Designing a minibinder against 5-hydroxyisourate hydrolase

A tyrosine near the end of the chain was the most distinctive residue of this site on 5-hydroxyisourate hydrolase from Clupeocephala: a broad aromatic ring among mostly small and polar neighbors.

Our target had this sequence: MAELQAKHGITAMAGSASPLTTHVLNTATGVPGANMTLSLHRQDPLTSAWSLITTGITNADGRCPGLITTQMFTSGVYRLHFDTAQYWQSMEETCFYPYVEIVFTINDPGKKHHVPLLLSRFSYSTYRGS

Our 91-residue minibinder started as: GEARITLTYENNPEFARRMRQVLDMLSEDESFYIEYSYRRFIDYDEDGNPYRASAFTINIRSDEDEEEAREIAQILINIFEELVEAIEQQQ

Structure prediction before any mutation:
Amino acid sequence: MAELQAKHGITAMAGSASPLTTHVLNTATGVPGANMTLSLHRQDPLTSAWSLITTGITNADGRCPGLITTQMFTSGVYRLHFDTAQYWQSMEETCFYPYVEIVFTINDPGKKHHVPLLLSRFSYSTYRGS
Amino acid sequence: GEARITLTYENNPEFARRMRQVLDMLSEDESFYIEYSYRRFIDYDEDGNPYRASAFTINIRSDEDEEEAREIAQILINIFEELVEAIEQQQ
Repeated sequence: MAELQAKHGITAMAGSASPLTTHVLNTATGVPGANMTLSLHRQDPLTSAWSLITTGITNADGRCPGLITTQMFTSGVYRLHFDTAQYWQSMEETCFYPYVEIVFTINDPGKKHHVPLLLSRFSYSTYRGS
Repeated sequence: GEARITLTYENNPEFARRMRQVLDMLSEDESFYIEYSYRRFIDYDEDGNPYRASAFTINIRSDEDEEEAREIAQILINIFEELVEAIEQQQ
């Protein structure tokens, strides 16, 4: 019997093939926001209900590879949820934001979309990258 | 799109260190291109008194959207202002 992980998919797809990416930057100290729990949801256009697509944890570079496959990435409304309280608590600090949610619309899923979180304890920013 | 900003402040090595780290991290993002330079000089306040000043000159280019470079520049200005406030509150 072949190894189960070998048939899950190619390793590069899990780490490098996502049409949607994020990056957490700790702007207070200038380091990547590593080890932050996040999730990605998609909104049902009829009911407005949120369906979970993936959960993850940012790596040492503050990135989370494999958020969504190209096949699953269709036009619609998405939500990234970042557990910012968990992140700052792991460093024995507090954050004004218990979590941060970024809700955005994808009109052309054939293009790359980058939705980063630039975070301090008292503010955050995002922008649409490619 | 392109944007250029200059952030000038009273010389503070800790501010320079933190700002440089933010700029270096943002420069790793492939969505846009950032170049910056840093200098120290003597400047003069409103009363004509000299003080030691530092400045970052930051050039931002984005090929995706004409407004993206300016939006990134505004984010950097906001981060700069927060860092100034944080350091002043430390003393």

That tyrosine, the target's Y127, sat in its C-terminal tail. The binder's first helix lay across the target's L25 to P32, its second helix reached T27 and the stretch from S120 to Y127, and a loop after the first helix met H114 and the tail. A script chose the binder substitutions, and each candidate was compared with the current lead, initially the starting design. All the structures and binding effects here were computed, and none was measured.

1. We began with I72→Y, in the second helix, where isoleucine rested against the target's Y127. Its predicted effect on binding was essentially nothing, so the lead stayed. Tyrosine kept that contact and hydrogen-bonded to the backbone of the target's R128, but the binder's L26 and I75 each lost a contact. Perhaps gains and losses cancelled.

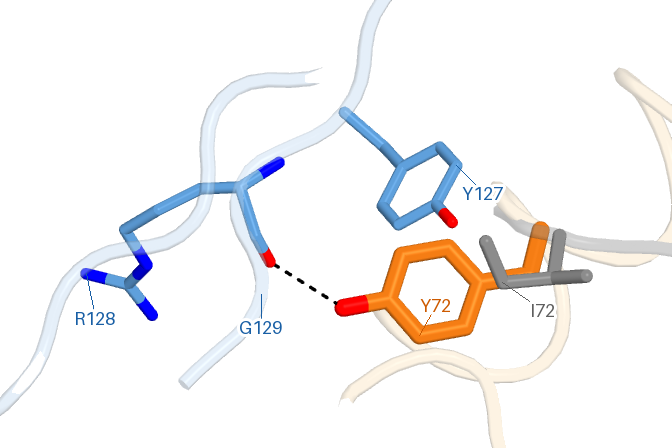
I72→Y beside the target's Y127, R128 and G129, with the old side chain gray, the new one orange and target residues blue. In every panel, a dashed line is a polar contact in that particular model; the description keeps to bonds found in a majority of the models.

2. E64→I replaced a loop glutamate that only grazed the target's S130. On this prediction, binding would be no different, and we kept the lead. Isoleucine merely brushed the target's R128, probably too far out on the rim to bury much greasy surface.

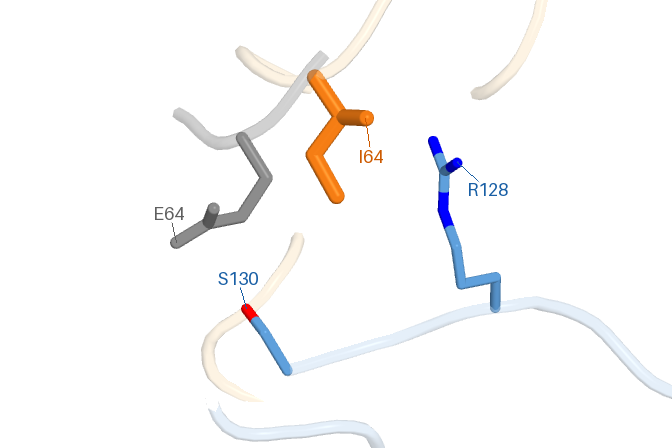
E64→I near the target's R128 and S130.

3. Q21→R/E64→N changed that same glutamate along with a first-helix glutamine lying against the target's G30. The pair was predicted to be neutral for affinity and was set aside. Arginine lay against G30 too, while asparagine found no lasting partner. One long polar side chain apparently served much like another at position 21.

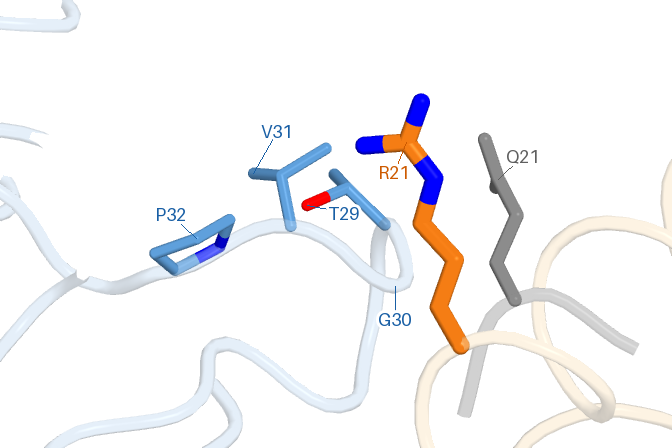
Q21→R beside the target's T29, G30, V31 and P32.

4. D29→N/S31→L altered the loop after the first helix. Aspartate had hydrogen-bonded to the target's H114 and Y127, while serine touched its G129 and bonded to the backbone of S130. The modelled complex appeared less stable than the current lead, which stood. The binder could not be placed reliably. Losing a negative charge or trading a hydroxyl for a bulkier hydrocarbon could each have been responsible.

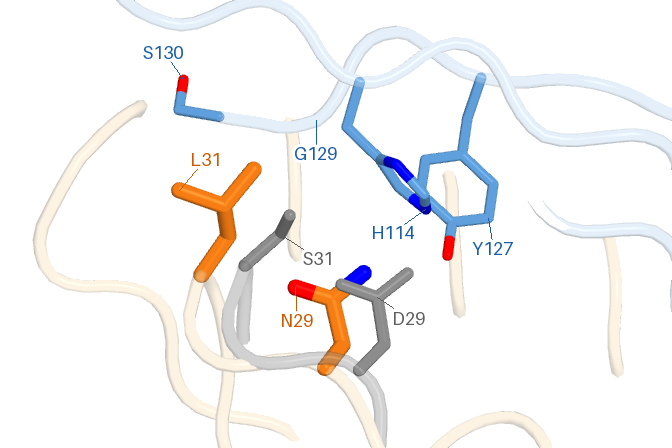
D29→N/S31→L laid onto the earlier pose, with the target's H114, Y127, G129 and S130.

5. R18→F/S31→Y replaced the same serine and a first-helix arginine that just reached the target's A28. This candidate was expected to bind far more weakly than the current lead and was dropped. No trustworthy binding mode emerged. A large ring might have crowded the target's tail, though we could not separate that from the change at 18.

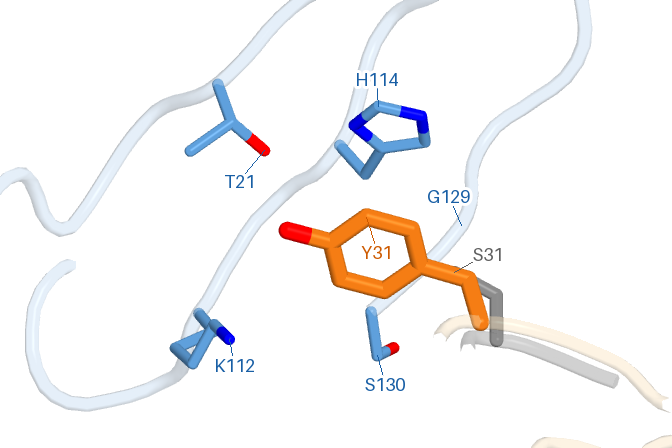
S31→Y laid onto the earlier pose, with the target's H114, G129 and S130.

6. D29→N/I79→H neutralized the loop aspartate and replaced a second-helix isoleucine resting on the target's T27. The predicted effect was to reduce binding, leaving the lead unchanged. The binder's placement was again uncertain. Polar histidine might have suited threonine's methyl group poorly, but the missing charge was an equally plausible cause.

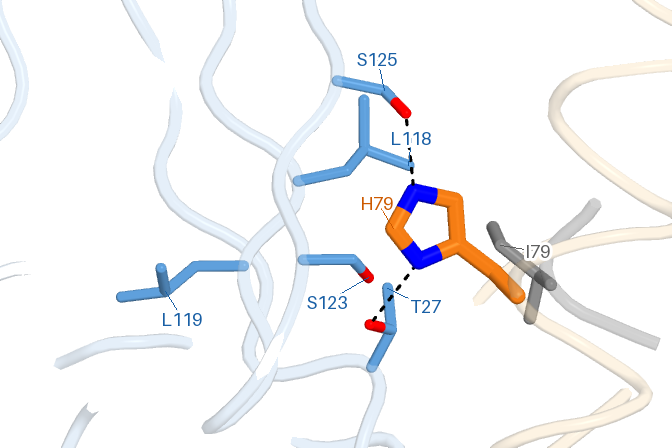
I79→H among the target's T27, L118, S123 and S125.

7. F32→H exchanged a loop phenylalanine that leaned on the target's Y127. By the calculation, this would leave binding about the same, so phenylalanine stayed. Histidine preserved the contact, suggesting that a smaller, more polar ring could do the same job.

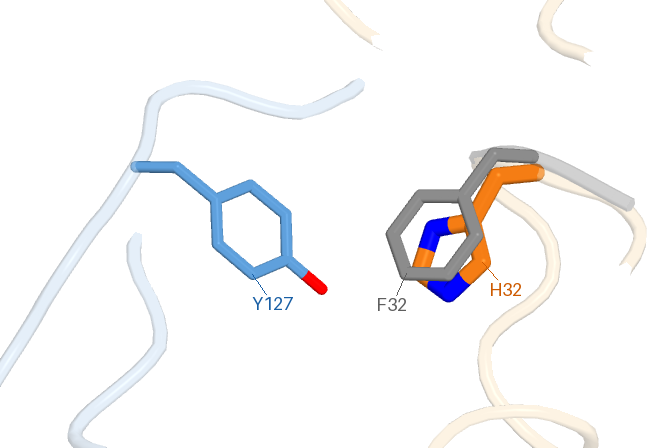
F32→H beside the target's Y127.

8. E30→P/A86→I changed a loop glutamate and a second-helix alanine, neither in regular contact with the target. Together they enhanced predicted affinity, and this candidate became the current lead. Proline met the target's S130 and isoleucine reached its A28, while the binder's D29 gained a hydrogen bond to the S130 backbone. Proline may have stiffened the loop and isoleucine extended the nonpolar contact, but neither was tested alone.

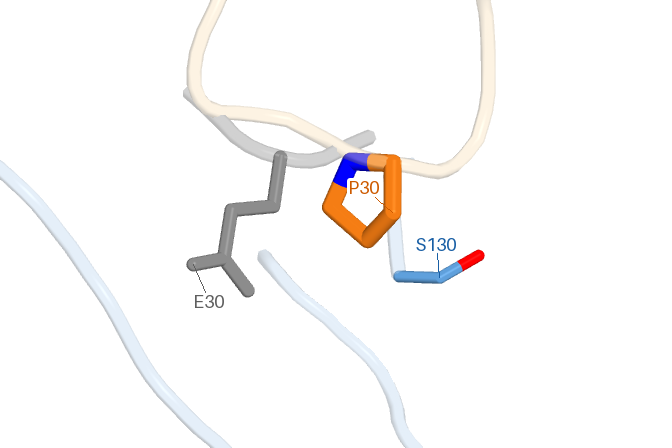
E30→P beside the target's S130.

9. S31→Y/L83→A replaced the loop serine, now against the target's G129 and S130, and a second-helix leucine touching its A28. The computed complex looked less stable than the current lead, so we carried neither forward. Tyrosine touched the target's H114 and S130, alanine lost A28, and the binder shifted, with its R17 and R18 letting go of the target's T29. Extra bulk in the loop, lost packing on the helix, or both may have been to blame.

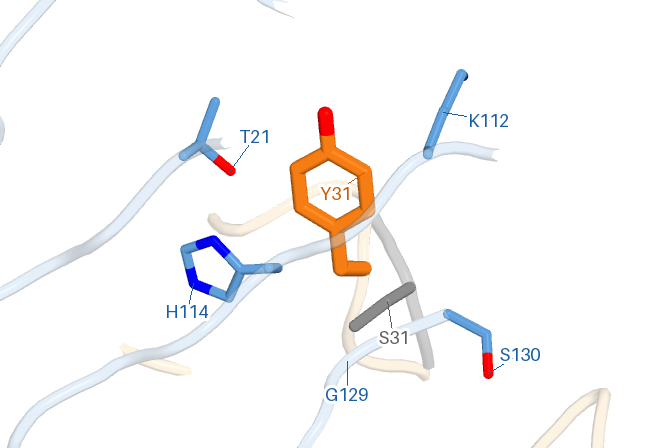
S31→Y with the old binder laid onto the new pose, near the target's H114, G129 and S130.

10. D29→N/E82→P removed two acids: the aspartate contacting the target's G129 and S130, and a second-helix glutamate hydrogen-bonded to its S120 and S123. This candidate was predicted to bind much more weakly than the current lead, which we retained. It had no dependable pose. Proline cannot make glutamate's side-chain bonds and tends to disrupt helices. D29→N had now featured in three losses, suggestive of a role for its charge, although always with another substitution.

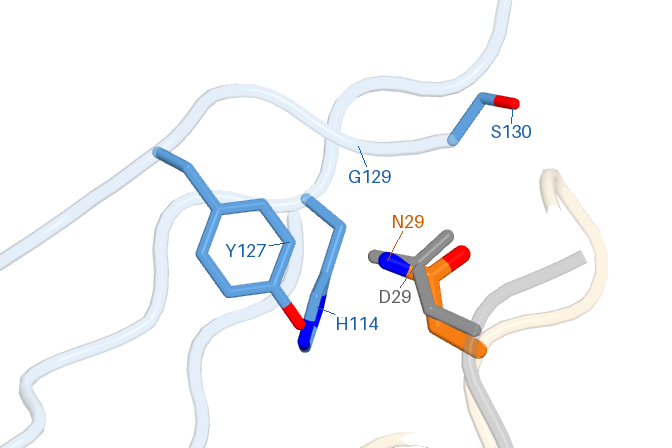
D29→N near the target's H114, Y127, G129 and S130.

11. Q21→G removed the first-helix side chain lying against the target's G30. What this did to predicted binding was improve it greatly, giving us a new lead. Glycine hardly touched G30, but the binder's M25 gained contact with it, L26 with the target's L25, and D29 with its Y127, while a few other contacts disappeared. Glycine usually costs a helix some stability. Here, glutamine and arginine alike may have acted as spacers, keeping the helix from settling onto the target.

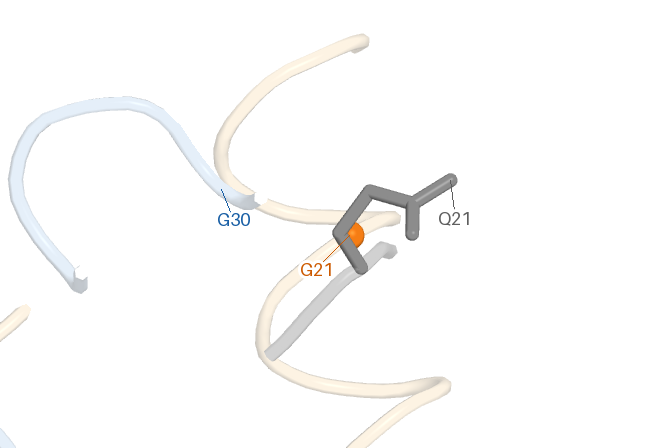
Q21→G opposite the target's G30.

12. V22→S/I72→L changed a first-helix valine on the target's T27 and the isoleucine on its Y127. On this prediction, binding would be essentially unchanged, and the lead held. Serine only skimmed the target's L25, N26, T27 and G30, while leucine kept Y127. The binder's E68 gained a salt bridge to the target's R128, possibly helping to offset the lighter packing.

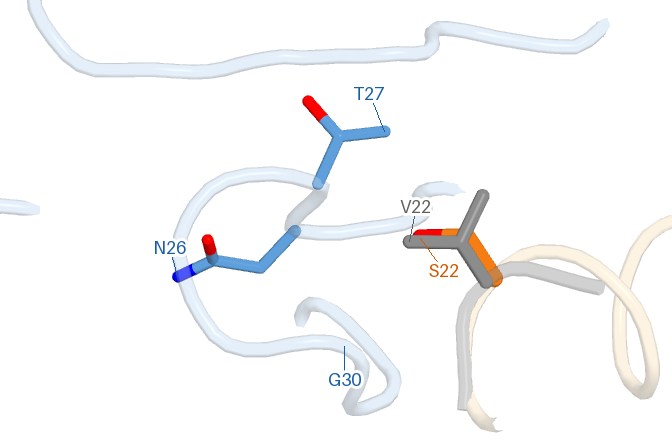
V22→S near the target's N26, T27 and G30.

13. L26→F enlarged a first-helix leucine nestled among the target's L25, L118 and Y127. The substitution reduced predicted affinity and was not kept. Phenylalanine touched the same three residues, but the binder's D29 lost its packing with Y127, and I75 with the target's S125. The rigid ring probably pushed neighboring contacts apart.

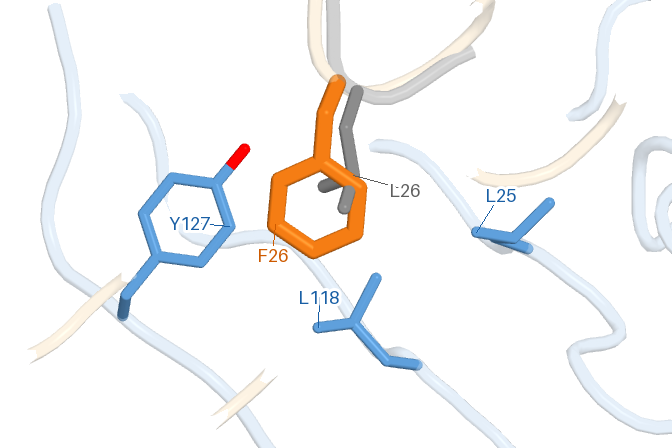
L26→F among the target's L25, L118 and Y127.

14. S31→G/I72→L removed the serine side chain against the target's G129 and S130 and again replaced the isoleucine on its Y127. The modelled complex appeared more stable than the current lead and took its place. Leucine kept Y127, and glycine scarcely met the tail. The binder's D29 left Y127, gaining a hydrogen bond to the target's H23 and a salt bridge to its R63. Glycine's flexibility may have allowed that move, though the contribution of leucine was never isolated.

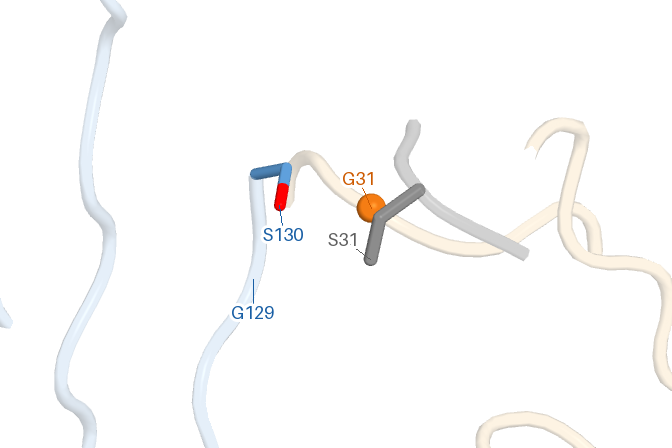
S31→G beside the target's G129 and S130.

15. V22→K replaced the valine resting on the target's T27. We obtained a prediction of far weaker binding than the current lead, so valine stayed. The model could not settle on a pose. Since small, polar serine had been tolerated here alongside I72→L, lysine's length or charge was the likelier problem than polarity alone.

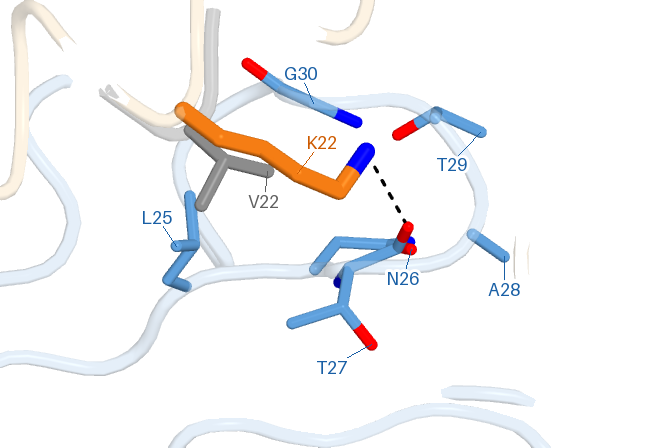
V22→K near the target's L25, N26, T27 and G30.

16. L26→F/I79→L changed the leucine now touching the target's L25 and Y127 and the isoleucine on its T27. The computed effect was to reduce binding sharply, and the lead remained. Phenylalanine touched the target's L118 and Y127 but missed its L25, leucine kept T27, and the binder's I75 again lost the target's S125. The ring likely fitted poorly once more, but the contacts did not explain why this loss was larger.

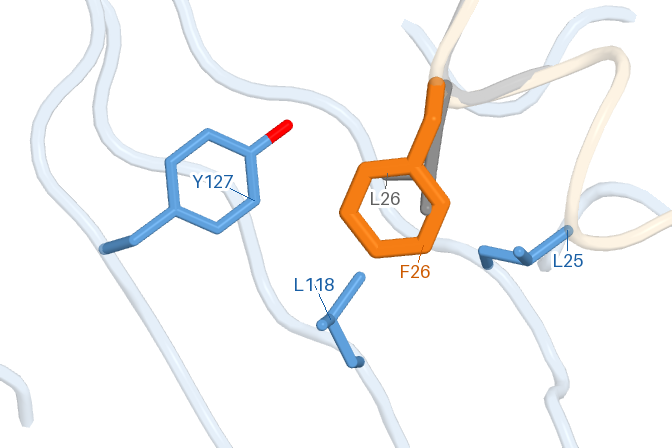
L26→F beside the target's L25, L118 and Y127.

The best design was candidate 14, carrying Q21→G/E30→P/S31→G/I72→L/A86→I. It had a confidently modelled interface and was predicted to bind far better than the start.

Its sequence was: GEARITLTYENNPEFARRMRGVLDMLSEDPGFYIEYSYRRFIDYDEDGNPYRASAFTINIRSDEDEEEARELAQILINIFEELVEIIEQQQ

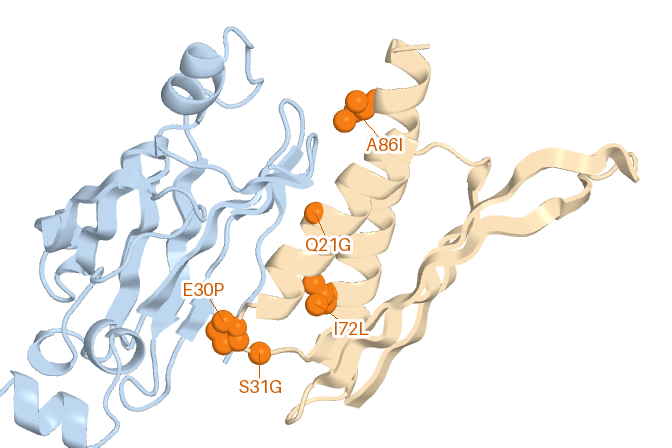
The whole final complex, with the target pale blue, the binder pale orange and side chains differing from the start as orange spheres.

So what did this target want? The predictions favored nonpolar packing from the binder's V22, M25, L26 and I79 over the target's L25 to P32, with L83 and I86 on its A28. The binder's L26, F32, L72 and I75 surrounded the target's Y127, with some latitude at 32 and 72. Acids supplied the main polar anchors: the binder's D29 met the target's H23, H114 and R63, E28 also met R63, E68 met R128, and E82 met S120 and S123.

The predictions also favored leaving room, most clearly with glycine at binder position 21, and less certainly with proline at 30 and glycine at 31. They argued against lysine at 22 and phenylalanine at 26. On evidence from paired substitutions only, they also discouraged bulk at 31, loss of the charge at 29, histidine at 79 and proline at 82.